The target is a PqqD family protein from Rothia.

Target sequence: MSSLYQRAPHTAFVEGADGDGVASAASYVANLLTSEIAVLNGPSTLIWEILETPSTSEAIISEITEMYGVPRETVAPSVLGFLDSLVGRGLVVHQ

Starting nanobody, numbered sequentially along the chain: ELQLVESGGGLVQAGGSLTVSCAASGFTFSMLIAGWSRQAPGKERELVAAINNLGSTQYADTVKGRFTISRDNAKNTLYLQMNSLKPEDTAMYYCAKISIVGGEPRMYWGQGTQVTVSG

All structures and effects described here are computed predictions, and none has been confirmed by experiment.

What does Leu32→Tyr do in the nanobody's CDR1, where the leucine rests against target Tyr28?

It is predicted to weaken binding, so the starting design remains the current lead. The mutant cannot be placed reliably on the target, which leaves its contacts unknown. A rigid aromatic ring may fit beside target Tyr28 less easily than leucine does.

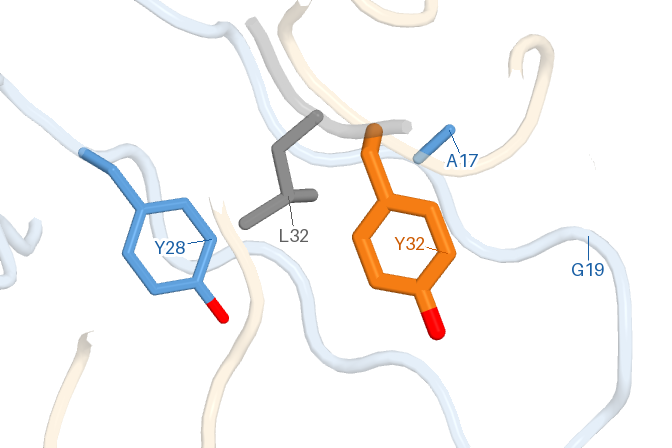
Leu32→Tyr near target Ala17, Gly19 and Tyr28, with the old side chain in gray, the new one in orange and target residues in blue. The close-ups each come from a single predicted structure, whose polar contacts are dashed; the description keeps to bonds found in a majority of the models.

Asn52 in CDR2 hydrogen-bonds to the backbone of target Phe13 and touches Val14. How does Asn52→Leu fare?

The predicted effect is negative, and no dependable binding geometry emerges. Leucine is close to asparagine in size but lacks its amide, so losing the hydrogen bond is a plausible cause.

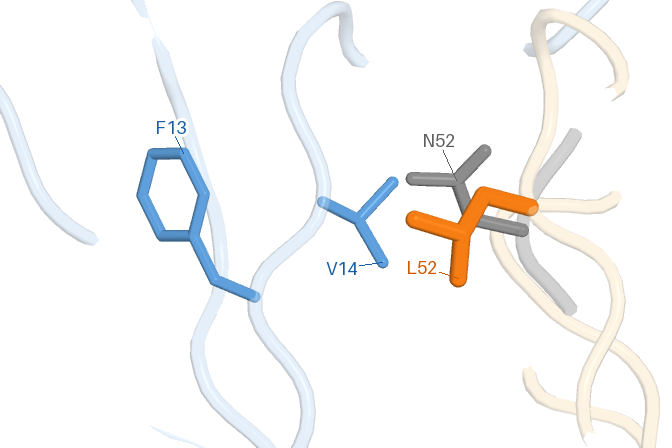
Asn52→Leu beside target Phe13 and Val14.

What happens when Ser30→Met, at a CDR1 position with no steady target contact, joins Ile100→Tyr, at a CDR3 position lying against target Tyr28?

Together they are predicted to weaken binding. The mutant's placement is uncertain. Tyrosine might be too bulky at position 100, but either mutation could be responsible.

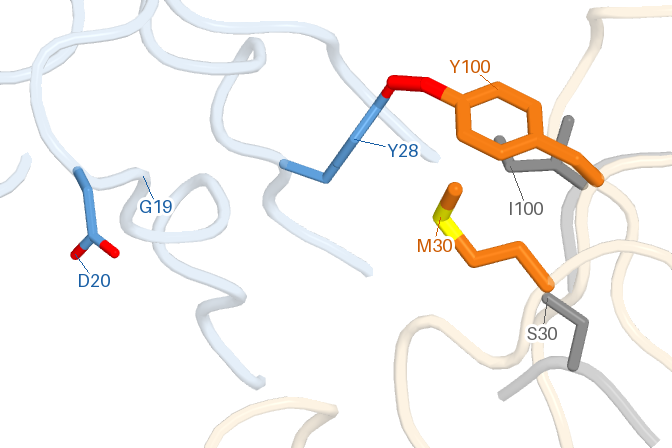
Ile100→Tyr and Ser30→Met with target Gly19, Asp20 and Tyr28.

Pro105 in CDR3 sits against target Tyr28 and Ile37. What follows from Pro105→Leu?

This mutation has a negative predicted effect and gives no trustworthy view of the complex. Proline restricts the backbone as well as offering a nonpolar surface, so leucine may loosen a loop shape that suits this patch.

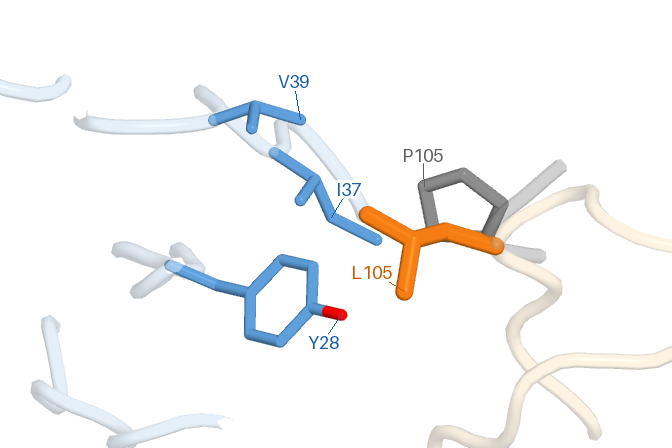
Pro105→Leu near target Tyr28, Ile37 and Val39.

How does the nanobody respond to Ile98→Ser, where the CDR3 isoleucine meets target Leu32 and Ile37?

The predicted effect is strongly negative. Serine's contacts cannot be assigned with confidence, but such a small, polar side chain would probably leave these hydrophobic target residues poorly covered.

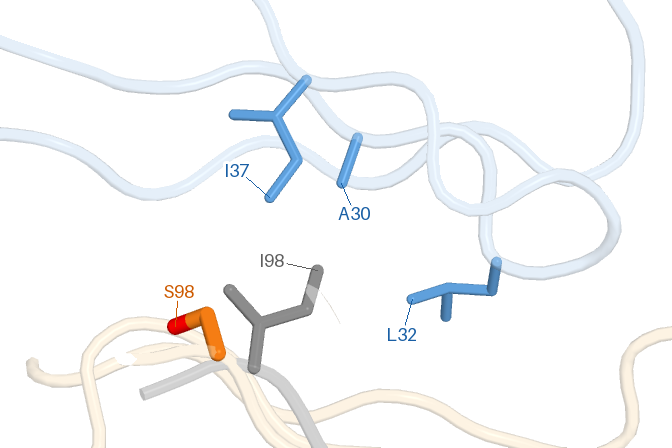
Ile98→Ser with target Ala30, Leu32 and Ile37.

Met107, also in CDR3, lies against target Leu32 and Ser35. What is the effect of Met107→Gly?

Binding is predicted to weaken, and the mutant has no well-defined position on the target. Glycine removes the side chain and makes the backbone more flexible, and either change could unsettle this part of the interface.

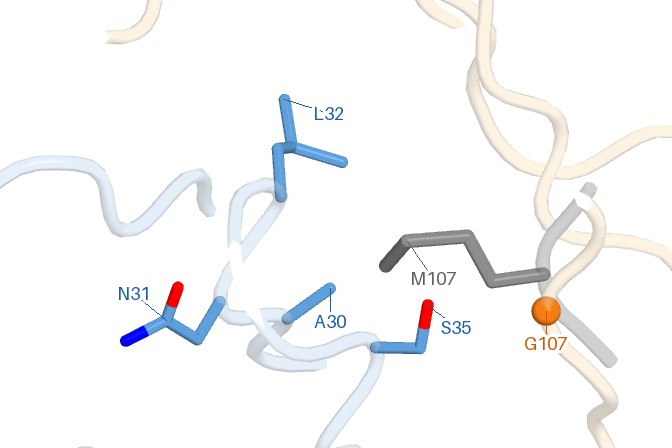
Met107→Gly beside target Ala30, Asn31, Leu32 and Ser35.

What about Asn52→Phe with Ala96→Leu, given that the asparagine engages target Phe13 and Val14 while the CDR3 alanine makes no consistent contact?

The pair is predicted to weaken binding, with no reliable structure to inspect. Phenylalanine cannot make asparagine's hydrogen bond to the target backbone, which echoes Asn52→Leu, although the larger residue at position 96 may contribute too.

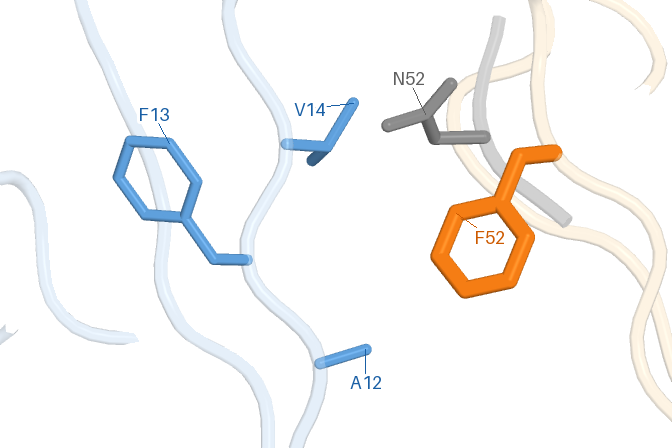
Asn52→Phe near target Ala12, Phe13 and Val14.

The nanobody's Leu32 touches target Tyr28, and its Ile98 touches target Leu32 and Ile37. What comes of combining Leu32→Gly and Ile98→Asn?

Their predicted effect is negative, and the new contacts are unclear. Both mutations take nonpolar surface out of the interface, a likely cost that this mutant cannot divide between them.

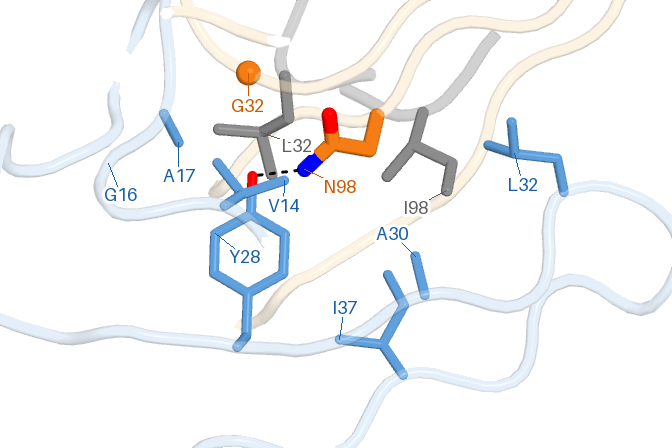
Ile98→Asn and Leu32→Gly with target residues including Tyr28, Leu32 and Ile37.

In CDR2, Ala50 grazes target Ala12 and Leu32, while Leu54 rests on target Val14. How do Ala50→Lys and Leu54→Ile perform together?

They are predicted to weaken binding greatly. No convincing complex emerges. A long, charged lysine may be hard to accommodate beside those nonpolar target residues, though the altered branching at position 54 cannot be excluded.

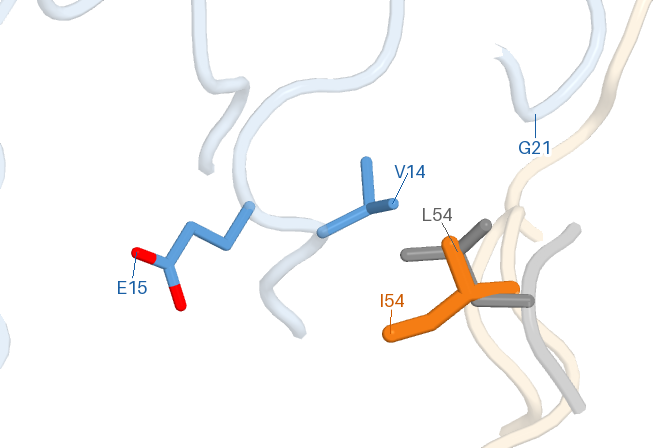
Leu54→Ile, laid onto the earlier design's pose, near target Val14, Glu15 and Gly21.

Ile33 in CDR1 nestles among target Ala12, Phe13, Val14 and Leu32. What does Ile33→Met change?

The predicted effect is negative, and the mutant's orientation is left in doubt. Methionine is also hydrophobic, which suggests that isoleucine's compact, branched shape matters here.

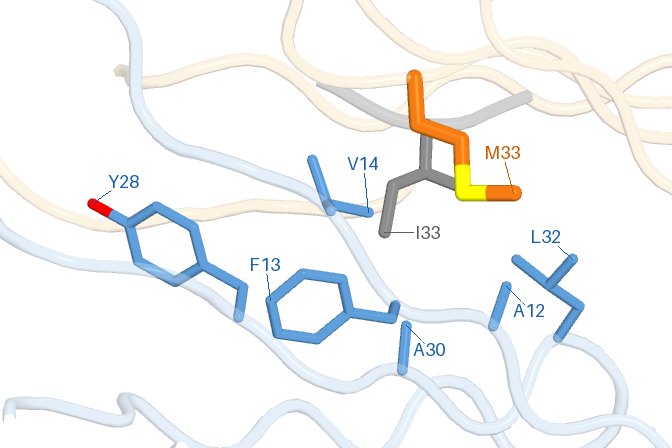
Ile33→Met among target Ala12, Phe13, Val14, Tyr28, Ala30 and Leu32.

Gln58 in CDR2 hydrogen-bonds to the backbone of target Thr11 and touches Ala12, while the nanobody's Pro105 meets target Tyr28 and Ile37. What results from Gln58→Ile plus Pro105→Ile?

This combination is predicted to weaken binding. Its contacts are unresolved, but it gives up both a hydrogen-bonding amide and proline's backbone restraint, and either loss could explain the result.

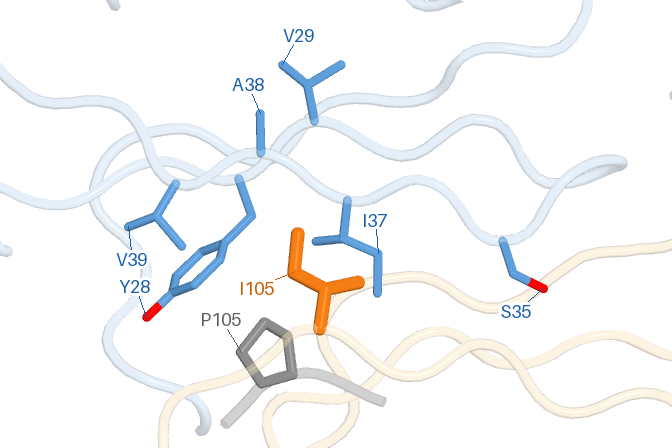
Pro105→Ile, laid onto the earlier design's pose, with target residues including Tyr28, Ile37 and Val39.

What does Ala50→Val do on its own, where the nanobody's alanine lightly brushes target Ala12 and Leu32?

It has a large negative predicted effect, and the mutant finds no dependable placement. Valine is nonpolar and only modestly larger, so crowding is a reasonable inference. Limited room would also fit the earlier mutant carrying lysine here.

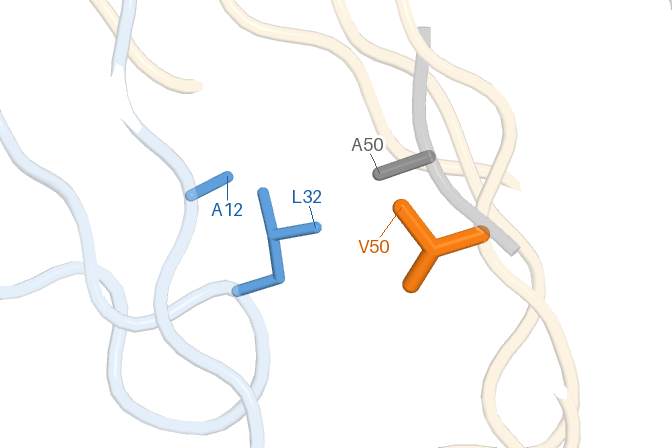
Ala50→Val beside target Ala12 and Leu32.

Phe29 in CDR1 has no stable target contact, and Leu54 in CDR2 touches target Val14. How does a mutant with Phe29→Pro and Leu54→Arg compare?

The predicted effect is positive, and both mutations enter the current lead. Arg54 keeps the contact with target Val14 and also reaches Glu15, while Pro29 stays out of steady contact. Arginine's long stem may stand in for leucine while its positive charge suits the nearby glutamate. Proline could also influence CDR1's shape, so the gain belongs to the pair.

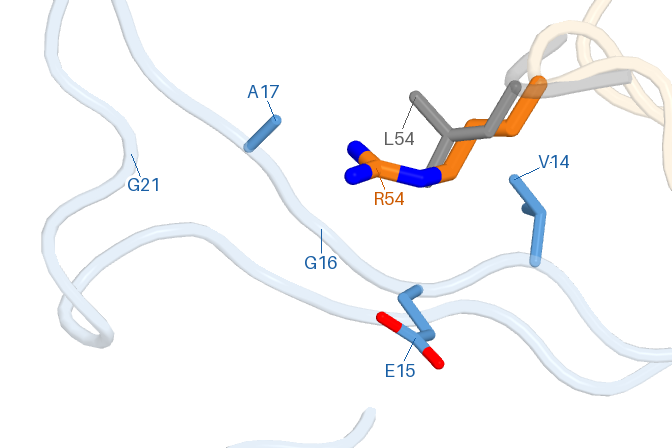
Leu54→Arg with target Val14, Glu15, Gly16, Ala17 and Gly21.

What happens with Ile100→Gln, at the CDR3 position that leans on target Tyr28?

The predicted effect is roughly neutral, so the current lead keeps isoleucine. Glutamine forms a hydrogen bond to target Tyr28, and the nanobody's Ile98 gains contact with target Ala30. These interactions may about repay the lost nonpolar packing.

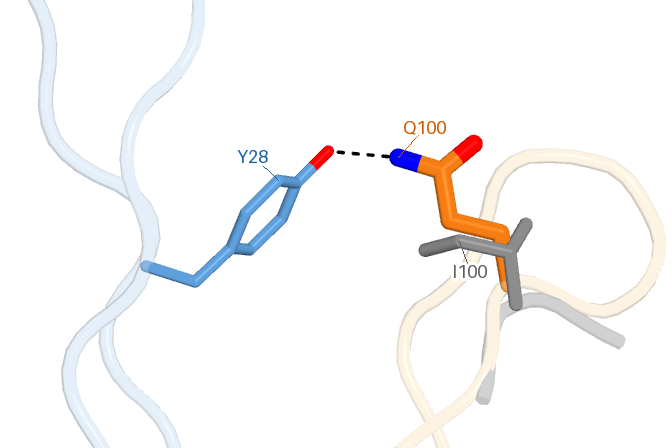
Ile100→Gln beside target Tyr28.

Met31 in CDR1 makes no lasting contact with the target. How does Met31→Phe turn out?

It is predicted to strengthen binding and is carried forward. Phenylalanine makes no lasting contact either, so the contacts do not explain the gain. An indirect effect on the loop's conformation is possible.

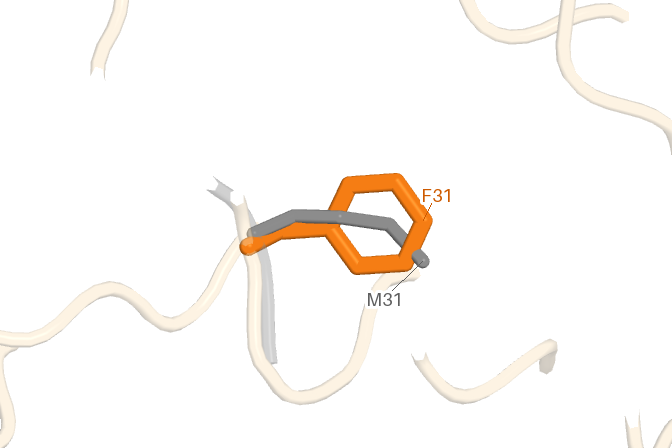
Met31→Phe, with no target residue close enough to be drawn.

What does Asn52→Val do to the current lead, whose asparagine bonds to the backbone of target Phe13 and lies against Val14?

Binding is predicted to weaken sharply. Valine still touches target Val14, but the hydrogen bond is gone. The nanobody's Arg54 also loses its contact with target Val14 and a hydrogen bond that it makes in the current lead to the Gly16 backbone, while nanobody Gln58 leaves target Ala12. Asparagine therefore seems to hold much of CDR2 in place along the target strand.

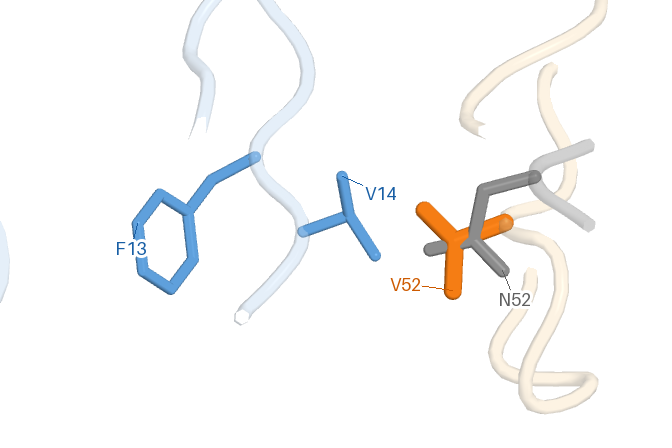
Asn52→Val near target Phe13 and Val14.

In the current lead, Met107 contacts target Leu32, Ser35 and Ile37. How does Met107→Gly fare in this setting?

Its predicted effect is strongly negative. Glycine only skims target Ile37, and a new contact between nanobody Ile98 and target Ala30 does not compensate. Having no side chain at all, a more flexible CDR3, or both could account for the loss.

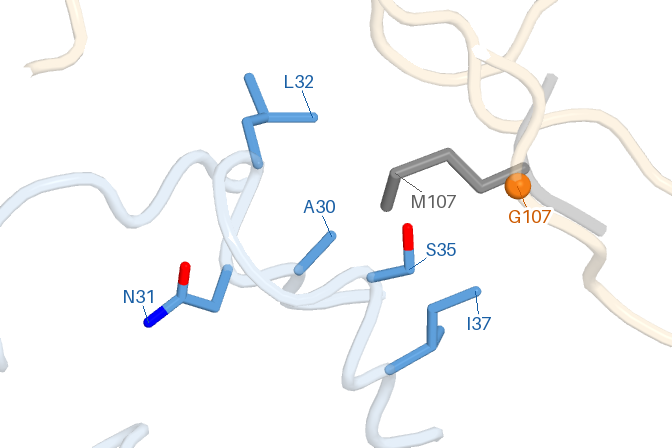
Met107→Gly with target Ala30, Asn31, Leu32, Ser35 and Ile37.

What is the result of Asn53→Ser, where the CDR2 asparagine only just reaches target Val14?

The mutation is predicted to strengthen binding and joins the current lead. Serine makes glancing contact with target Val14 and Ala17, too little to explain the gain clearly. A smaller polar residue may sit more comfortably between the nanobody's Asn52 and Arg54.

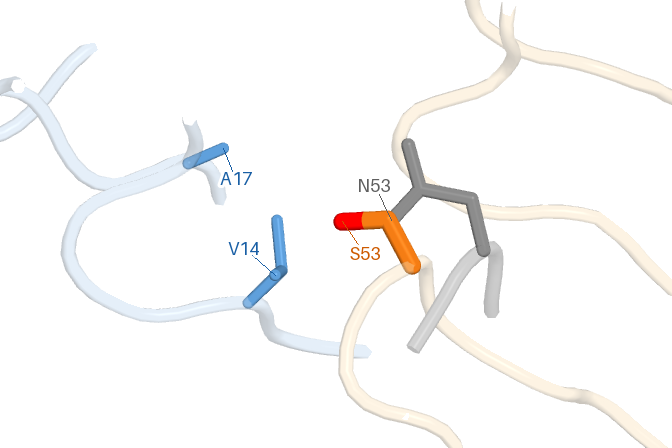
Asn53→Ser beside target Val14 and Ala17.

The nanobody's Ile100 rests on target Tyr28, and its Met107 spans target Leu32, Ser35 and Ile37. What do Ile100→Met and Met107→Ala do together?

Predicted binding is about unchanged, and neither mutation is kept. Met100 still meets target Tyr28, while Ala107 retains only the contact with target Ser35. Glycine's cost at position 107 may thus reflect flexibility or the loss of even a methyl group, although Met100 could be masking a penalty from alanine.

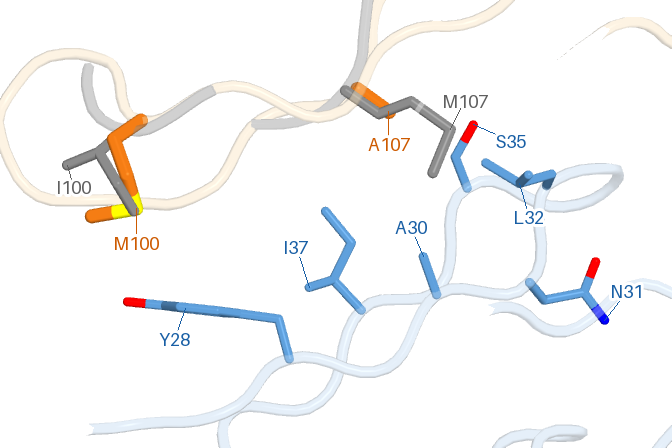
Met107→Ala and Ile100→Met with target residues including Tyr28, Leu32, Ser35 and Ile37.

Which design comes out best overall?

It is the nanobody carrying Phe29→Pro, Met31→Phe, Asn53→Ser and Leu54→Arg. Together these are predicted to strengthen binding greatly over the starting design, with moderate confidence in the modelled interface.

Its sequence: ELQLVESGGGLVQAGGSLTVSCAASGFTPSFLIAGWSRQAPGKERELVAAINSRGSTQYADTVKGRFTISRDNAKNTLYLQMNSLKPEDTAMYYCAKISIVGGEPRMYWGQGTQVTVSG

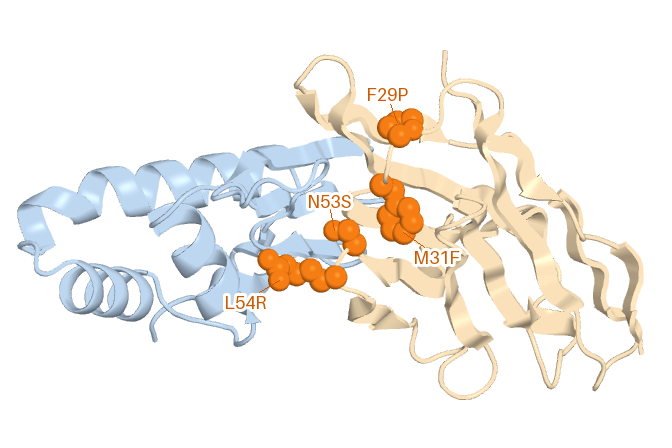
The whole final complex, with the target in pale blue, the nanobody in pale orange and side chains that differ from the start as orange spheres.

What does this target want from a binder?

Along the target stretch from His10 to Gly16, the predictions favor hydrogen bonds to the backbone. The nanobody's Asn52 is the clearest case, since every mutant replacing it with a nonpolar residue fares worse. Its Gln58 bonds to target Thr11, and its Arg54, favored together with Pro29, bonds to target Glu15 and Gly16. Nearby on the nanobody, the preferred residues are a branched isoleucine at 33, a small alanine at 50 and serine at 53.

Over target Tyr28, Leu32, Ile37 and Val39, the predictions favor nonpolar cover from the nanobody's Leu32, Ile98, Pro105 and Met107. Position 100 is more tolerant, accepting glutamine, or methionine when paired with Ala107. Framework residues Arg45, Leu47 and Trp109 add contacts around target His10, Leu32, Leu33 and Ser35, though no mutant tests them. Away from direct contact, phenylalanine is favored over methionine at nanobody position 31.

In the nanobody, the predictions argue against extra bulk at 50, nonpolar replacements at 52, small polar residues at 98 and glycine at 107. They also favor leaving its Leu32, Ile33 and Pro105 in place, since even other hydrophobic side chains can be a poorer match there.